The starting design is a 115-residue nanobody modelled against inosine-5'-monophosphate dehydrogenase from Bacillota, where it sits mainly on its CDR2 and CDR3 loops.

Starting design: QLQLVESGGGLVQAGGSMRLSCAASRNIGSMQMGWHRQAPGKQRELVAKIIGELPSYADSVKGRFTISRDNTKNTVYLQMNSLKVEDTAVYYCAAQPGLSFEEYWGQGTQVTVSS

Target: MNIAFFLTPKKDVICLTPNATMRQALERMEYHRYTAVPIIDDEGRYVGTITEGDLLWMLKNTPDLNFKNTSKILLKDIPRHMDNKAVSINANIEDLISISVNQNFLPVIDDQNVFIGIIKRSDIINYCYNSMFKCLEANNT

Predicted structure:
């Protein structure tokens, strides 16, 4: 199975740059209802993913940081607490299934580490569900 | 891949001052840098950290300690003033690169404050 079948392309993905602020990340996550945002550098390369959890732990573990001064923190300076592993565009379906157990979405990169898009866990599940449902329908007829 | 070496510790009288240094083996410009301490029989605790140019401090040291960095020298400093006996601990330098799980620690330097 070609994993491009599951791809949400880069143009349809909300991304941020390493020089974006923590405030911008919070606003984008709230507005778009996202729990995580891919970070893409000026050359189009995938450099990481920032999650709501990463932002929460920054607030908890940084005594003078609060919601009023999050514009002073750049995303490039925020450590991660969850590893959102990227997959190669040339990966096989078994790699997608394995990683999707623990990730809500999978960043997709080429051999130059250029960000191509994402694969959502939900799209994999919906494909499997629809395949299973079609099999059940065939058996009942 | 990143080595951190603390220096500047030793013996000091209460009320005195001391400056700790942490030399990094490579560029620290996109890293969260900090100082932690561990007194005998106690858990390691955050003392101060600096994120970009934003310093933050534990309540127990606020107003007495100052963290700073010199990215041209790949070095982080902790200026400790008005030292108290309860500041006695092994002080550790820590680094966390942005957008990374990696966490690096120095070997520690002993600070002893005598009454």
């Amino acid at each position: 199975m070609n994993i491009a079948f599951f791809l949400t392309p880069k143009k349809d993905v909300i991304c941020l740059t390493p020089n974006a602020t923590m405030r911008q990340a919070l606003e984008r996550m709230e507005y778009h209802r996202y729990t995580a945002v891919p970070i893409i550098d000026d050359e189009g390369r995938y450099v990481g993913t920032i999650t709501e959890g990463d932002l929460l732990w920054m607030l908890k573990n940084t005594p003078d940081l609060n919601f009023k001064n999050t514009s002073k923190i750049l995303l490039k300076d925020i450590p991660r607490h969850m590893d959102n592993k990227a997959v190669s565009i040339n990966a096989n379906i078994e790699d997608l299934i394995s990683i999707s157990v623990n990730q809500n979405f999978l960043p997709v990169i080429d051999d130059q580490n250029v960000f191509i898009g994402i694969i959502k866990r939900s799209d994999i599940i919906n494909y499997c569900y629809n395949s299973m449902f079609k099999c059940l329908e065939a058996n009942n007829t | 891949q990143l080595q951190l070496v603390e220096s500047g510790g030793g013996l000091v009288q209460a009320g005195g001052s001391m400056r700790l240094s942490c030399a990094a083996s490579r560029n620290i410009g996109s890293m969260q840098m900090g100082w932690h301490r561990q007194a005998p029989g106690k858990q390691r605790e955050l003392v101060a950290k600096i994120i970009g140019e934003l310093p933050s401090y534990a309540d127990s040291v606020k107003g007495r300690f100052t963290i700073s960095r010199d990215n041209t020298k790949n070095t982080v400093y902790l200026q400790m003033n008005s030292l108290k006996v309860e500041d006695t601990a092994v002080y550790y330098c820590a680094a966390q690169p942005g957008l990374s799980f990696e966490e690096y620690w120095g070997q520690g330097t002993q600070v002893t404050v005598s009454s």

Numbering runs sequentially along each chain, without an antibody scheme. All structures are computed, and each effect comes from comparing predicted interfaces rather than from measurement.

In CDR3, L99 nestles among the target's I39, V47, I50, L75 and K76, while F101 lies against target residues H81 to D83. The backbone of L99 and S100 hydrogen bonds to the target's I78 and R80. In CDR2, I51 and L54 cover a hydrophobic patch around target I73, and K49 hydrogen bonds to target N61 and T62. The binder's framework adds a salt bridge from K62 to target D64.

## Design 1: S30H

The CDR1 edit S30H gives a predicted gain over the starting design. Serine only grazes the target's K76 and D77, whereas histidine rests against K76, probably because its ring reaches farther. Binder L54 also picks up a contact with target L65. This design becomes the current lead.

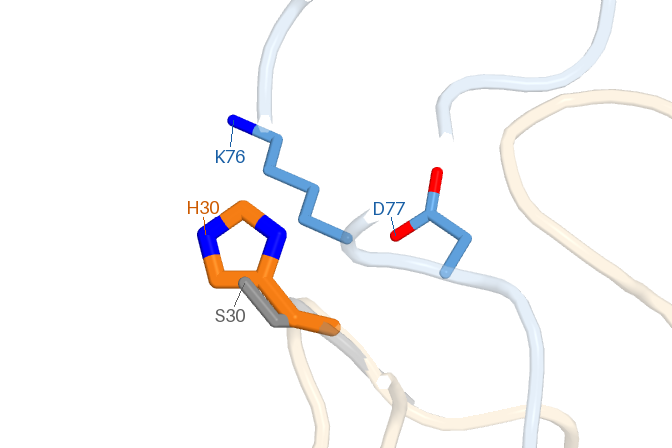
S30H beside target K76 and D77, with the old side chain gray, the new one orange and target residues blue. Throughout, dashed lines are the polar contacts of just the one model drawn; the description keeps to bonds found in a majority of the models.

## Design 2: G52Q and F101L

With G52Q in CDR2 and F101L in CDR3, predicted affinity falls sharply. In the current lead, G52 skims target D77 and F101 lies against target R80, M82 and D83. Glutamine may crowd the loop, or leucine may cover less surface than the ring. The variant cannot be placed reliably, so its contacts are unknown.

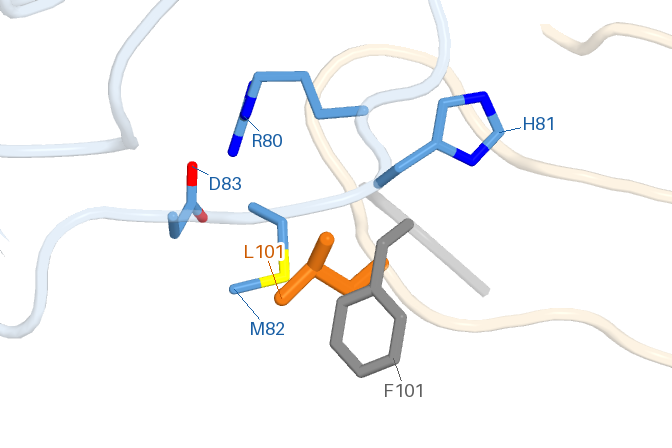
F101L beside target residues R80 to D83.

## Design 3: G29N, K49S and F101L

Combining G29N, K49S and F101L is predicted to be strongly deleterious. G29, in CDR1, hardly meets the target, but serine is probably too short to keep K49's hydrogen bonds to target N61 and T62. The ring at 101 is also gone, so no single edit can be blamed.

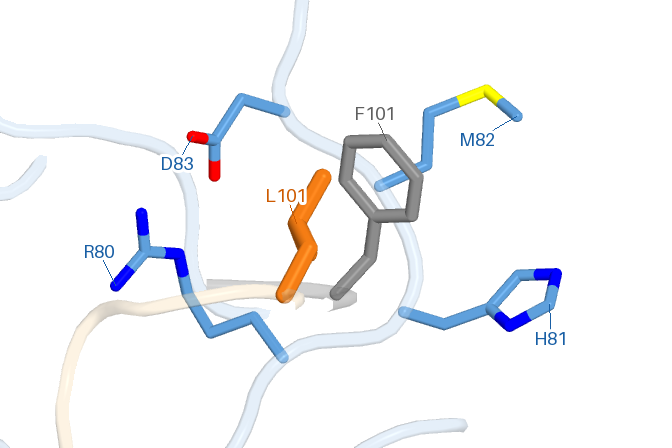
F101L with target R80, H81, M82 and D83.

## Design 4: L54Y and F101E

L54Y with F101E brings a large predicted loss. L54 fits against the target's L65 and I73, where tyrosine may be too bulky. Glutamate at 101 would put a negative charge near target D83. Both explanations are inferred from the current lead, since no dependable pose emerges.

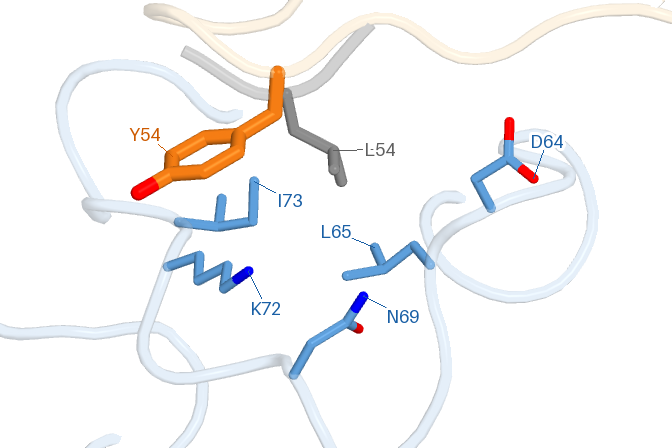
L54Y overlaid on the current lead's pose, near target L65, K72 and I73.

## Design 5: I51M, L54Y and P55N

Predicted binding is greatly reduced by the CDR2 edits I51M, L54Y and P55N. I51 contacts target M58, I73, D77 and I78, and L54 shares I73 with it. Reshaping both side chains while removing the neighboring proline may disturb a close hydrophobic fit.

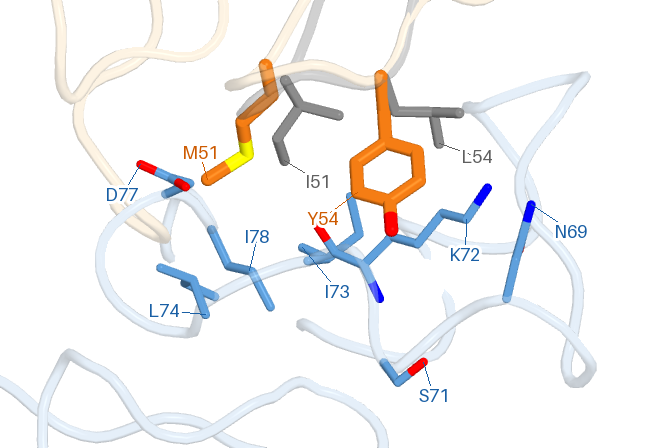
I51M and L54Y overlaid on the current lead's pose, near target I73, D77 and I78.

## Design 6: Y57H and S100E

Y57H and S100E together are predicted to diminish binding severely. Both original residues hydrogen bond through their backbones, Y57 in CDR2 to target D64 and S100 to target R80. New side chains could in principle keep these bonds, so the contacts do not explain the result.

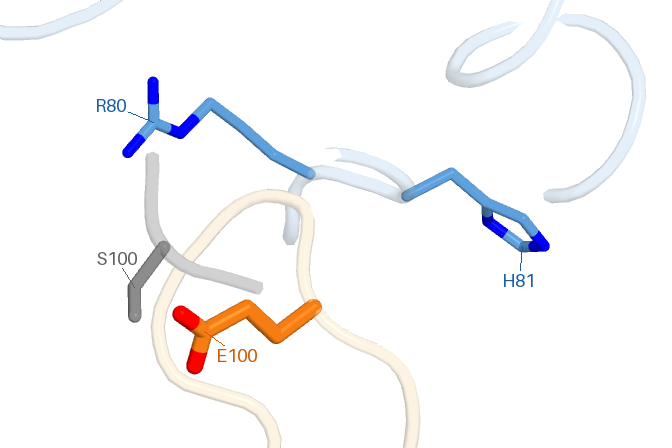
S100E overlaid on the current lead's pose, beside target R80 and H81.

## Design 7: F101G

On its own, F101G causes a steep fall in predicted affinity. Glycine removes the side chain that covers target R80, M82 and D83, and no convincing pose remains. This single edit suggests that position 101 matters, through its packing, its restraint of the loop, or both.

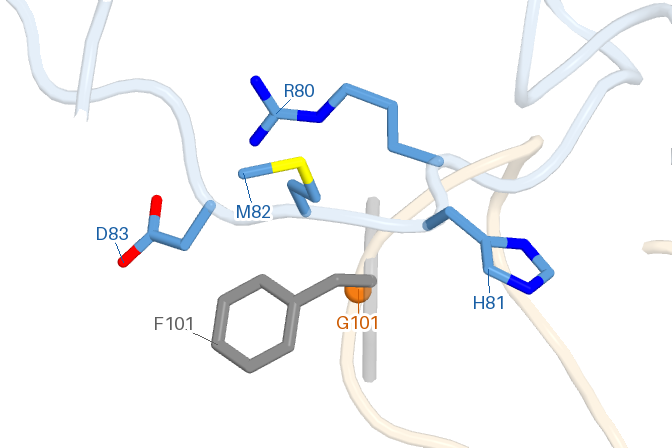
F101G overlaid on the current lead's pose, beside target R80 to D83.

## Design 8: Y57S, L99G and F101E

A large predicted loss follows Y57S, L99G and F101E. Glycine at 99 would vacate the largely hydrophobic pocket formed by target I39, I50, L75 and K76. That is a plausible cause, but the design also loses aromatic rings at 57 and 101, and the effects cannot be separated.

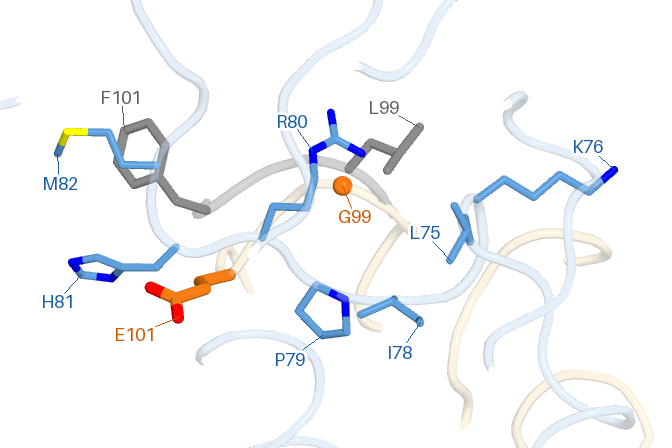
L99G and F101E with target L75, K76 and I78 to M82.

## Design 9: L54V

The conservative edit L54V is predicted to be highly deleterious. Leucine reaches target L65 and I73, while valine is shorter and branches closer to the backbone. It may fit poorly in this version of CDR2, though there is no trustworthy pose to show how.

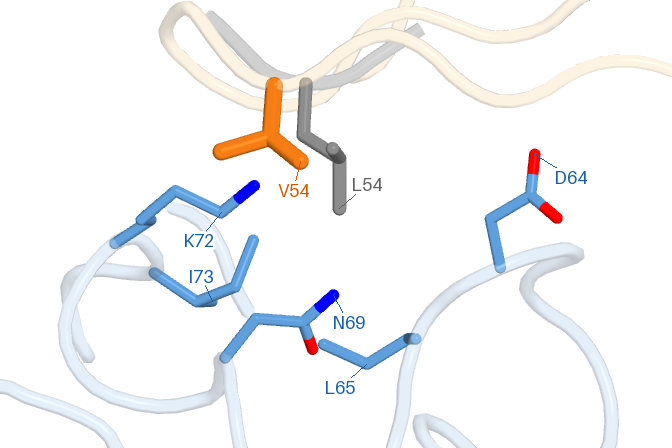
L54V near target L65, K72 and I73.

## Design 10: S100G and F101P

Predicted affinity drops far below the current lead's with S100G and F101P. S100 pairs backbone to backbone with target R80, next to the contacts made by F101. A flexible glycine followed by a constrained proline could distort this stretch, besides removing its aromatic ring.

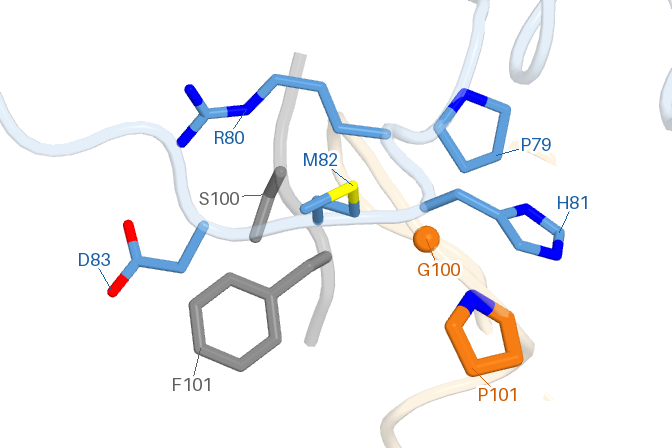
S100G and F101P overlaid on the current lead's pose, along target P79 to D83.

## Design 11: L54V and P55L

Pairing L54V with P55L improves predicted binding. V54 keeps the contacts with target L65 and I73 and adds target K72. Binder E53 now also rests against K72, and their backbones hydrogen bond. L55, like the proline before it, only brushes target D64.

Design 9 differs only at position 55, so P55L is what makes valine acceptable here. Removing proline probably lets the loop settle closer to the target. Both edits join S30H in the current lead.

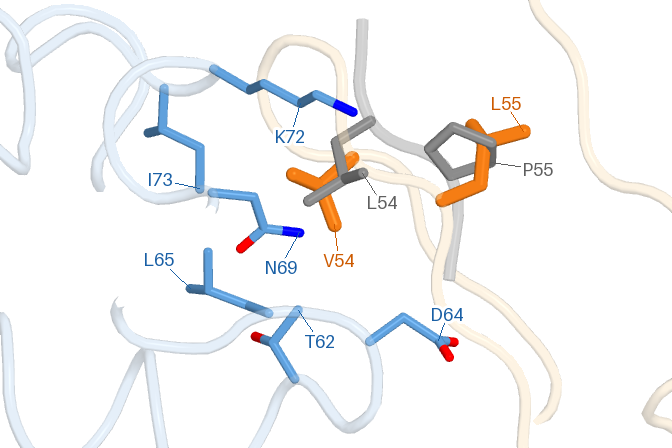
L54V and P55L near target D64, L65, K72 and I73.

## Design 12: H30N, L55P and S100G

H30N, L55P and S100G produce a heavy predicted loss. In the current lead, H30 leans on target K76 and hydrogen bonds to target D77, which asparagine may not reproduce. L55P also recreates the valine and proline pairing of design 9, and glycine may loosen CDR3.

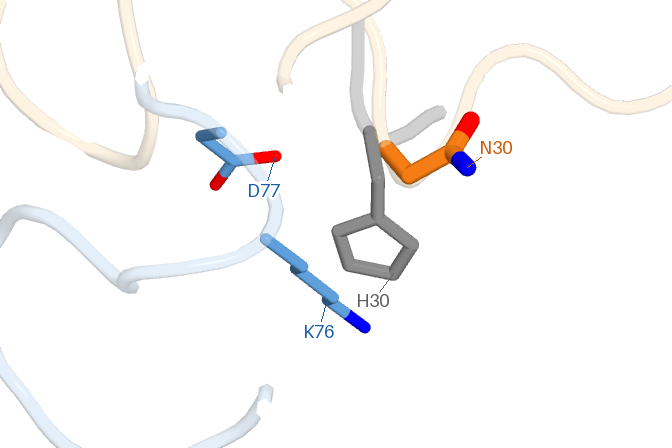
H30N beside target K76 and D77.

## Design 13: Q96E and S100G

The CDR3 edits Q96E and S100G are predicted to weaken binding greatly. Q96 lies against target P79, where a charge may be costly to bury. Glycine could make the backbone bond to target R80 harder to hold, although neither edit is tested alone.

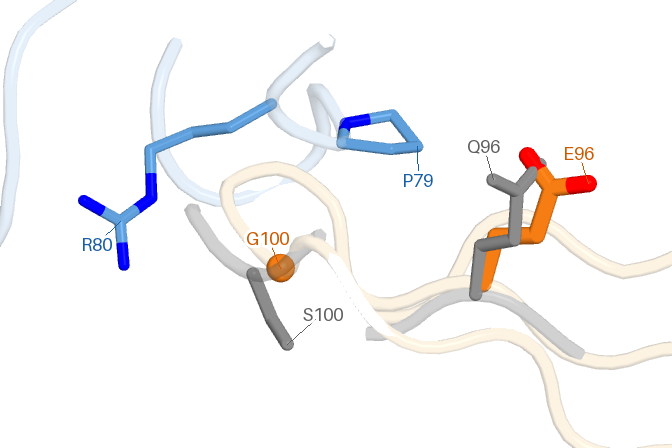
Q96E and S100G overlaid on the current lead's pose, beside target P79 and R80.

## Design 14: G29A, F101Y and E102K

Together, G29A, F101Y and E102K are predicted to boost binding. Tyrosine preserves the aromatic packing against target M82 and D83, A29 still only grazes target D77, and position 102 has no lasting contact before or after. These contacts do not explain the gain, which might reflect loop shape or overall charge. All three edits pass into the current lead.

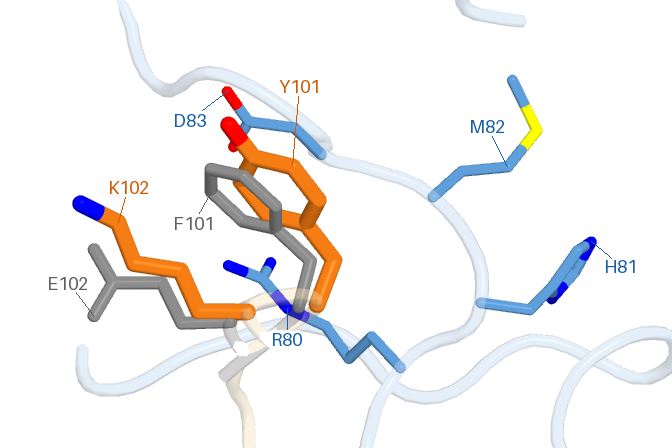
F101Y and E102K with target R80 to D83.

## Design 15: S56N, S100W and Y101H

With S56N, S100W and Y101H, predicted binding is much reduced. The small S56, in CDR2, sits against target P63 and hydrogen bonds to its backbone, a geometry asparagine may not match. Tryptophan could crowd the pairing with target R80, and histidine offers target M82 a smaller, more polar ring.

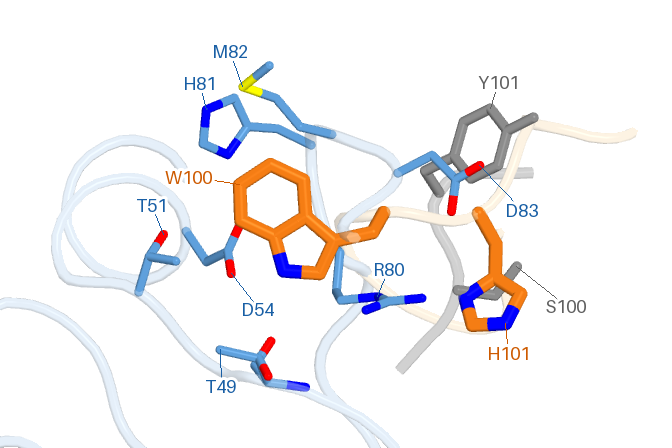
S100W and Y101H overlaid on the current lead's pose, near target R80 to D83.

## Design 16: H30Y and Q96Y

H30Y and Q96Y lower predicted affinity, though less drastically than the previous design's edits. The tyrosines retain contact with target K76 and P79, respectively, but the hydrogen bond from position 30 to target D77 disappears. That may account for the loss, although Q96Y could contribute. The current lead stands.

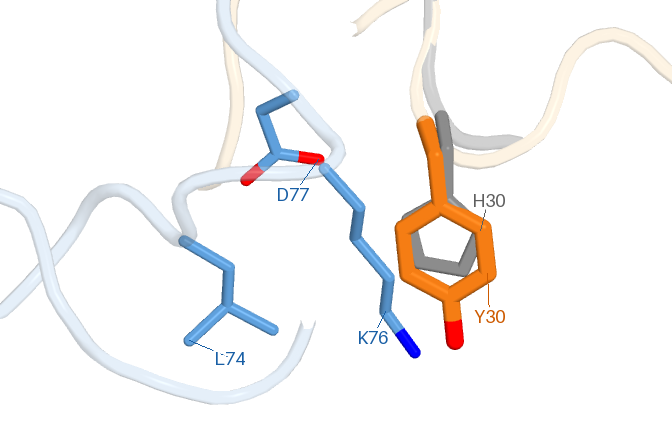
H30Y beside target L74, K76 and D77.

## The final design and what the target favors

Design 14 is the best overall, carrying G29A, S30H, L54V, P55L, F101Y and E102K. Its predicted binding is greatly improved over the start, and its interface is modelled with moderate confidence.

Final design: QLQLVESGGGLVQAGGSMRLSCAASRNIAHMQMGWHRQAPGKQRELVAKIIGEVLSYADSVKGRFTISRDNTKNTVYLQMNSLKVEDTAVYYCAAQPGLSYKEYWGQGTQVTVSS

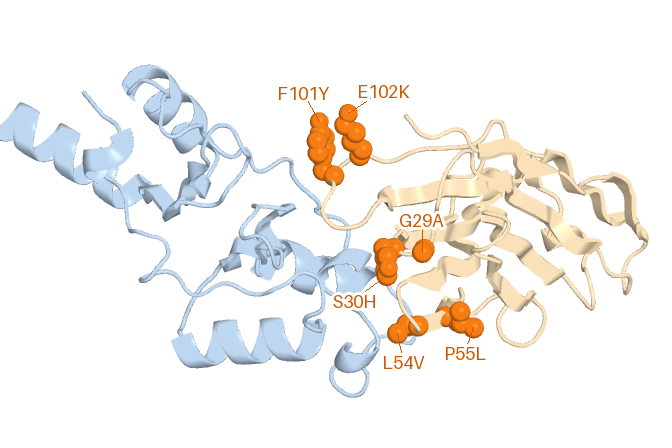
The final complex, with the target pale blue, the binder pale orange and side chains that differ from the start as orange spheres.

In CDR3, the predictions favor leucine at 99 for the target's hydrophobic pocket, phenylalanine or tyrosine at 101, and an undisturbed backbone pairing with target I78 and R80. They also favor keeping Q96 and S100, though these, like L99, are only changed alongside other residues.

In CDR2, they favor aliphatic side chains at 51 and 54 against target I73, with leucine rather than proline at 55 when 54 is valine. Around this core, histidine suits position 30 beside target K76 and D77, while binder K49, S56 and K62 supply polar contacts to the target loop from N61 to D64.

The predictions argue against removing the ring at 101 and, less directly, against glycine at 99 or 100, tyrosine at 54 and new negative charges in CDR3.